The binder, an antibody Fv, covered a surface of very short patch repair endonuclease made up of a loop rich in proline and cysteine and the charged faces of nearby helices. All structures and binding effects here were computed rather than measured, and may be mistaken.

Target sequence: MSDTLTKTQRSERMGRIKHKDTKPEMKVRKLVHGMGYRYRLHKVNLPGKPDLVFSSRKKIIFVHGCFWHRHPDPCCKLARLPKSKIDFWLPKLEGNRKRDEENLRRLNASGWDVLVVWECEIKDKERLKAHIKEFLE

Starting design: VH: EVQLVQSGAEVKKPGASVKVSCKASGYGFTRSAVHWVRQAPGQGLEWIGYIDLLHDKITYARKFQGRVTMTADTSTSTVYMELSSLRSEDTAVYYCARKDFATPIIFEYWGQGTLVTVSS VL: DVQVTQSPSSLSASVGDRVTITCRSSQSLYDSDERHFLSWYLHKPGKAPQLLIYEISNRASGVPDRFSGSGSGTDFTLTISSLQPEDFATYYCQQLSSKGSTFGQGTKVEIK

H: and L: mark the binder's heavy and light chains, each numbered sequentially, and residues without a prefix belong to the target. The starting design served as the first running best.

The first variant was H:G28N + L:R35V + L:F37S. In CDR-H1, the H:G28 backbone had hydrogen-bonded to E134. In CDR-L1, L:R35 had sat near R70, bonded to the H71 backbone and touched P74, while L:F37 had rested on P72 and P74. On this prediction, the edits would make binding far weaker. No reliable bound arrangement emerged, so new contacts could not be read. Shrinking both large side chains on the proline loop may have removed its support.

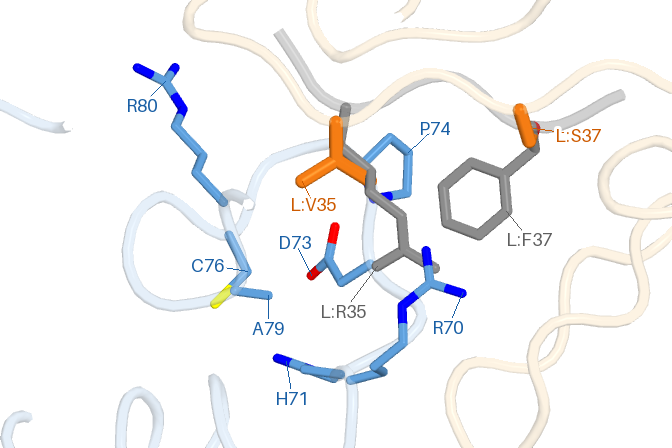
L:R35V and L:F37S beside R70, H71 and P74, with old side chains gray, new ones orange and target residues blue. These views use one predicted model apiece and draw its polar contacts as dashes; a bond that most other predictions lack is treated as absent in the text.

Next came H:A33E + H:F107R, in CDR-H1 and CDR-H3, where neither old residue had kept a steady contact. Entry — this pair, binder against the target: a large predicted improvement on the running best. Both edits were carried forward. H:E33 reached P74, though close to the like-charged D73, and H:R107 made no lasting contact. H:Y50 gained C75, and H:R31 traded its hydrogen bond to H131 for one to the V116 backbone. The added packing may have helped, but the contacts did not fully explain so large a gain.

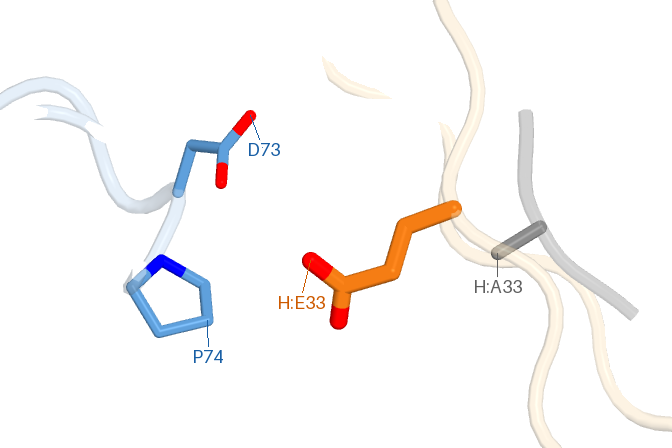
H:A33E beside D73 and P74.

In H:L54Q + L:S32A + L:R35S, the old CDR-H2 leucine had lain against E121 and bonded through its backbone to R127. L:S32 had grazed K83, and L:R35 had held the H71 backbone. With these edits, the modeled binder held the target far less firmly. H:Q54 kept only the backbone bond, L:A32 lost contact, and L:S35 merely brushed C76, A79 and R80. Both variants replacing L:R35 had now fared badly, suggesting that its hydrogen bond mattered, although neither isolated it.

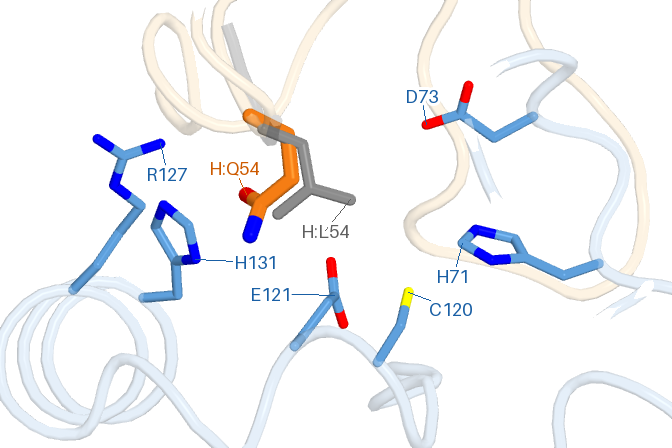
H:L54Q near C120, E121 and R127.

H:R31F + H:I106F + L:S97W replaced an arginine that had bonded to the V116 backbone, formed a salt bridge with E121 and leaned on H131. H:I106 had touched P72, and L:S97 in CDR-L3 had skimmed P74. Within the binder, these changes greatly decreased its predicted affinity for the target. H:F31 lay against E121, R127 and H131, while the other new rings reached no new partners. A phenyl ring cannot supply arginine's charge or hydrogen bonds, which probably contributed to the loss.

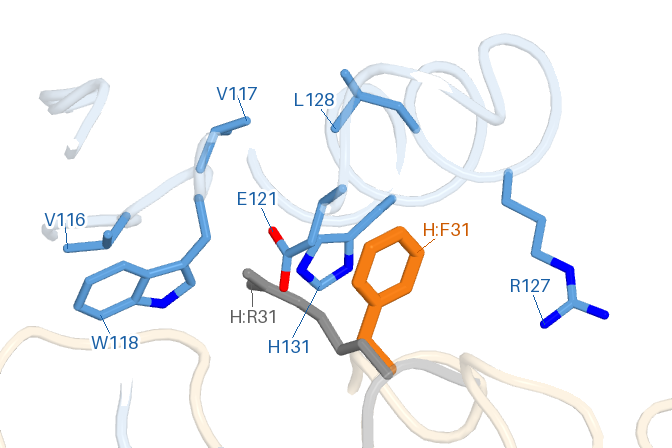
H:R31F among V116, E121, R127 and H131.

Before H:G28T + L:S32E + L:F37L, the glycine had lightly touched E134, the serine had grazed K83, and the phenylalanine had spanned P72, D73 and P74. When the edits were modeled, the complex was destabilized. H:T28 gained packing against H131 and E134, and L:E32 reached P82, but L:L37 kept only P74. H:Y27 also came away from E134 and F135, so the new packing may have come at a neighbor's expense.

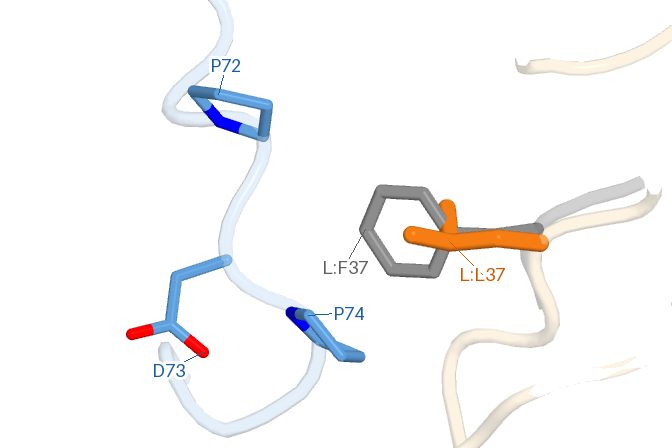
L:F37L beside P72, D73 and P74.

H:E33D + H:D56E changed the lengths of two acids. H:E33 had touched P74, and H:D56 had formed a salt bridge with R127. With this pair, the binder's predicted hold on the target was essentially unchanged, and the running best stood. H:D33 stayed near D73 but no longer reached P74, while H:E56 kept the bridge. The contact between H:E33 and P74 therefore looked dispensable.

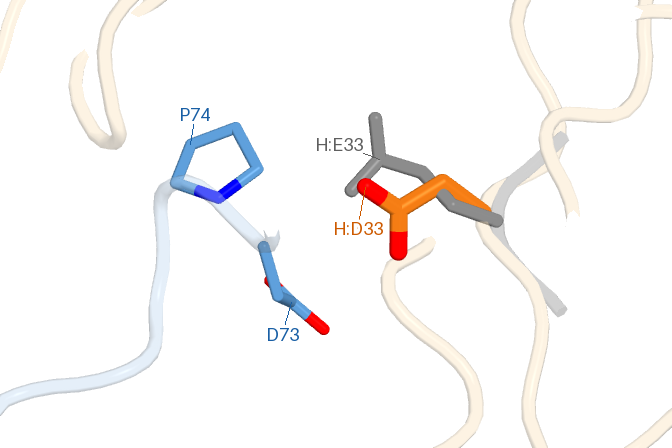
H:E33D next to D73 and P74.

H:E33A + H:I106Y + H:R107F restored two starting residues and added a tyrosine. H:E33 had met P74 and H:I106 had met P72, while H:R107 had lacked a steady partner. On this prediction, the combination would make binding weaker. Neither restored residue engaged the target, and H:Y106 only brushed P72. Undoing the earlier favorable pair was the likely cause, though the tyrosine's share was unknown.

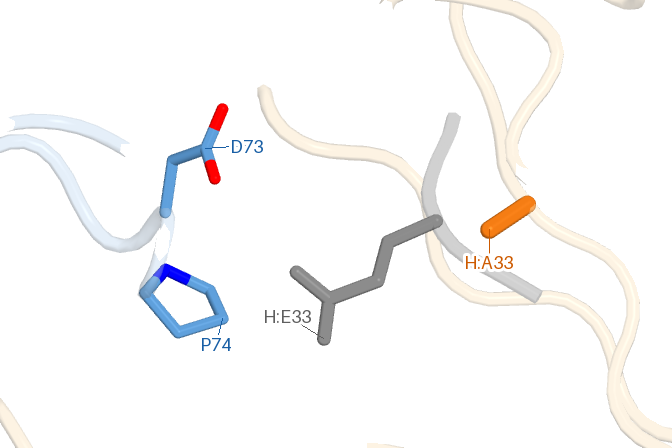
H:E33A with D73 and P74.

In H:P104V + L:F37I, the CDR-H3 proline had nestled against D100, L104 and V116, and the phenylalanine had covered P72 through P74. Entry — this pair, binder against the target: no clear predicted change from the running best, which was retained. H:V104 touched D100, E101, L104 and W118. L:I37 kept only P74, but L:R35 and L:Y54 picked up P72, perhaps compensating for the missing ring.

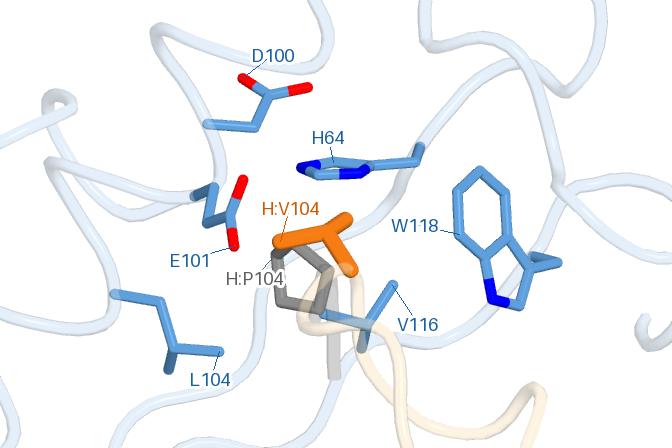
H:P104V among D100, E101, L104 and W118.

H:G28Y + H:D52N + H:K99A followed. H:G28 had scarcely reached E134, H:D52 in CDR-H2 had touched C75 close to the like-charged D73, and H:K99 had made no steady contact. With these edits, the binder was predicted to hold the target more firmly, and the variant became the running best. H:Y28 lay against H131 and E134, with a backbone hydrogen bond to the latter. H:N52 kept C75 and hydrogen-bonded to D73, while H:A99 stayed unengaged. Both the added ring and the exchange of a repelling acid for a neutral amide were plausible contributors.

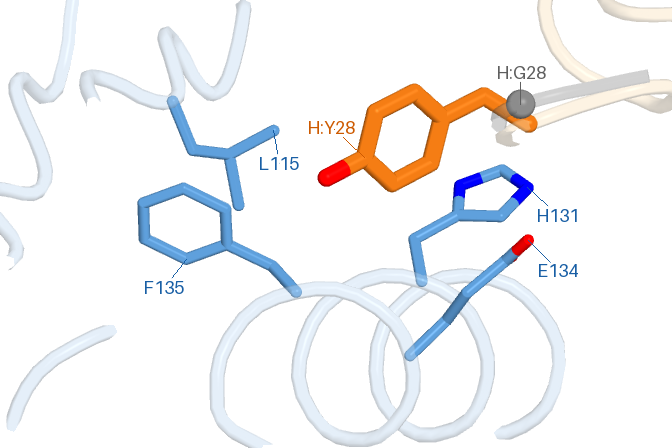
H:G28Y near H131, E134 and F135.

L:E34Y + L:S98T replaced a glutamate that had been salt-bridged to R80 and a serine that had grazed P74, C75 and R80. Within the binder, the changes decreased its computed affinity for the target. L:T98 settled against C75, but L:Y34 found no steady partner, and L:N58 lost its hydrogen bond to R97. Giving up the R80 charge pair probably hurt, despite a new bridge from L:E55 to R70.

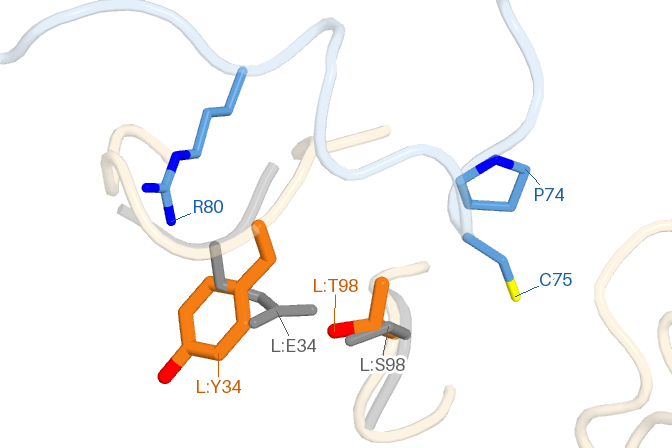
L:S98T and L:E34Y with P74, C75 and R80.

In H:E33I + H:H55Y, the glutamate had touched P74, and the CDR-H2 histidine had hydrogen-bonded to D73 while lying against C75, C76 and C120. When the pair was modeled, the complex was destabilized. H:I33 retained P74, and H:Y55 retained the cysteines but touched D73 without bonding to it. That lost bond, along with H:Y50 and H:K57 leaving C75, may have outweighed any relief from removing an acid near D73.

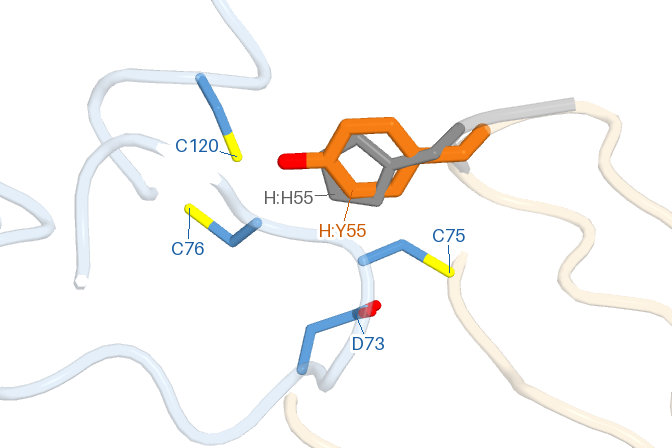
H:H55Y among D73, C75, C76 and C120.

H:Y50L + L:S98T altered a CDR-H2 tyrosine that had rested on C75 and the serine that had skimmed the same loop. With these edits, the binder's predicted hold on the target loosened. H:L50 made no lasting contact, and L:T98 only brushed P74 and C75. Leucine may have been too short to reach C75, although L:S98T, now present in two weaker variants, could also have contributed.

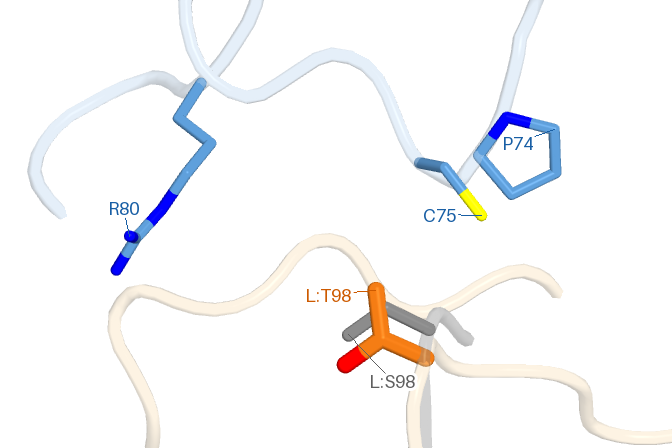
L:S98T near P74, C75 and R80.

Before H:L53F + H:P104D, the leucine's backbone had bonded to R127, and the proline had lain against D100 and E101. On this prediction, the pair would make binding weaker. H:F53 preserved the backbone bond. H:D104 gained a hydrogen bond to the target's H64 but placed its charge beside D100. Repulsion from this acidic helix seemed likely, since an uncharged valine had been tolerated there earlier.

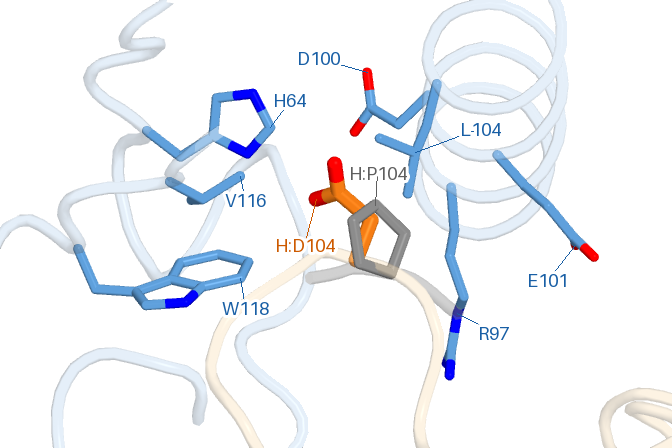
H:P104D near the target's H64, D100 and E101.

L:D33S + L:E55D + L:S97Y edited each light-chain CDR. L:D33 had grazed R80, P82 and K83, L:E55 had sat near the like-charged E94, and L:S97 had skimmed P74. Entry — these edits, binder against the target: about level with the running best in the prediction, and not carried forward. L:S33 brushed R80, L:D55 remained near E94, and L:Y97 still scarcely met P74. Apparently little of consequence had been made or broken.

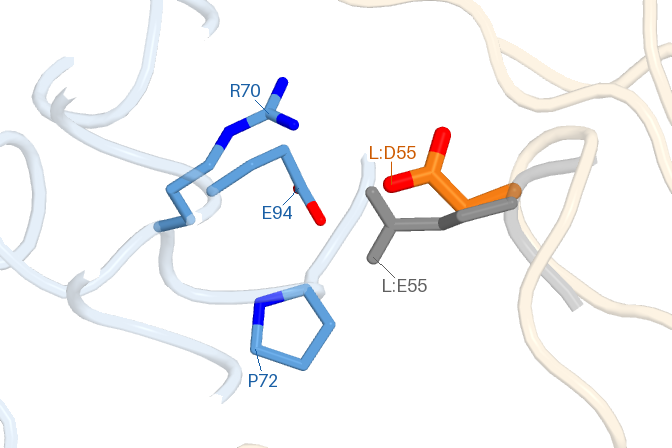
L:E55D with R70, P72 and E94.

H:Y28S + H:E108P removed the ring that had covered H131 and E134, along with a CDR-H3 glutamate that had lacked a steady partner. With this pair, the modeled binder held the target less firmly. H:S28 only grazed E134, without the backbone bond, and H:P108 stayed out of contact. This supported a role for the tyrosine, though proline might also have strained CDR-H3.

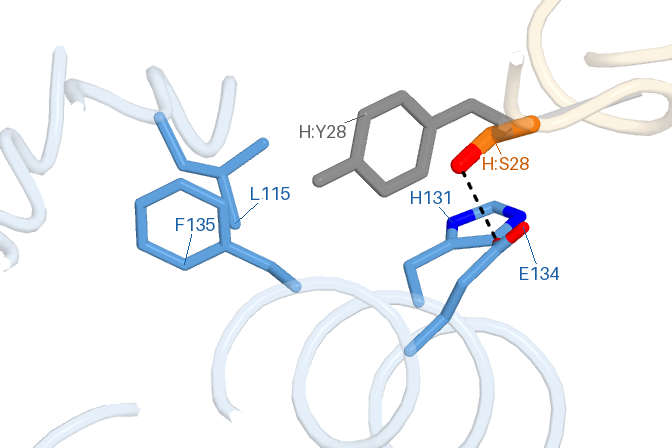
H:Y28S beside H131, E134 and F135.

In H:Y28L + H:E33D + L:D33N, the tyrosine had engaged H131 and E134, the glutamate had touched P74, and the aspartate had brushed R80, P82 and K83. Within the binder, these changes decreased its expected affinity for the target. H:L28 kept only H131, H:D33 lost P74, and L:N33 grazed R80. Because H:E33D and another edit at L:D33 had appeared in neutral variants, losing E134 seemed the likeliest cause.

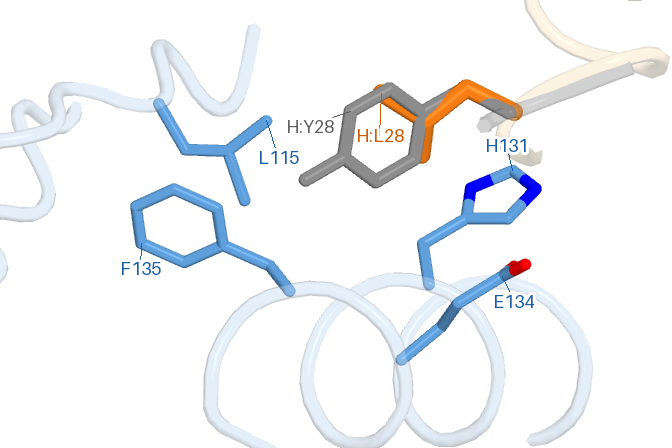
H:Y28L near H131 and E134.

The overall best was the starting design with H:G28Y + H:A33E + H:D52N + H:K99A + H:F107R. It was predicted to bind far better than the start, with a confidently modeled interface.

Final design: VH: EVQLVQSGAEVKKPGASVKVSCKASGYYFTRSEVHWVRQAPGQGLEWIGYINLLHDKITYARKFQGRVTMTADTSTSTVYMELSSLRSEDTAVYYCARADFATPIIREYWGQGTLVTVSS VL: DVQVTQSPSSLSASVGDRVTITCRSSQSLYDSDERHFLSWYLHKPGKAPQLLIYEISNRASGVPDRFSGSGSGTDFTLTISSLQPEDFATYYCQQLSSKGSTFGQGTKVEIK

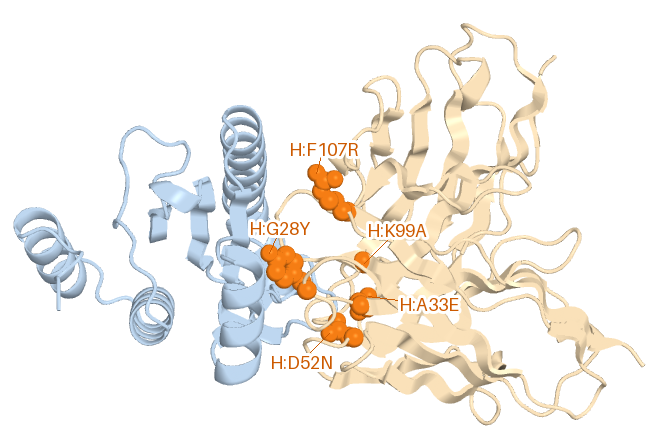
The whole final complex, with the target pale blue, the binder pale orange and side chains that differ from the start as orange spheres.

Overall, the predictions favored a binder that covered the P72–C76 loop and also reached the helix bearing R127, H131 and E134. Since edits always came in groups, each positional preference remained an inference. At the loop, the favored arrangement had hydrogen-bonding H:N52 and H:H55 facing D73, aromatic H:Y50 on C75, long L:R35 reaching the H71 backbone, and hydrophobic L:F37 over the prolines, with isoleucine tolerated there in one combination. At the helix, it had the H:Y28 ring across H131 and E134. Complementary charges joined H:R31 to E121, an acid at H:56 to R127, and L:E34 to R80. An acid at H:33 together with H:R107 was also favored, for reasons the contacts left unclear. The predictions argued against shortening L:R35 or H:Y28, trading salt bridges or hydrogen bonds for aromatic bulk, and putting an acid beside D100 at H:104, where a small nonpolar side chain fitted.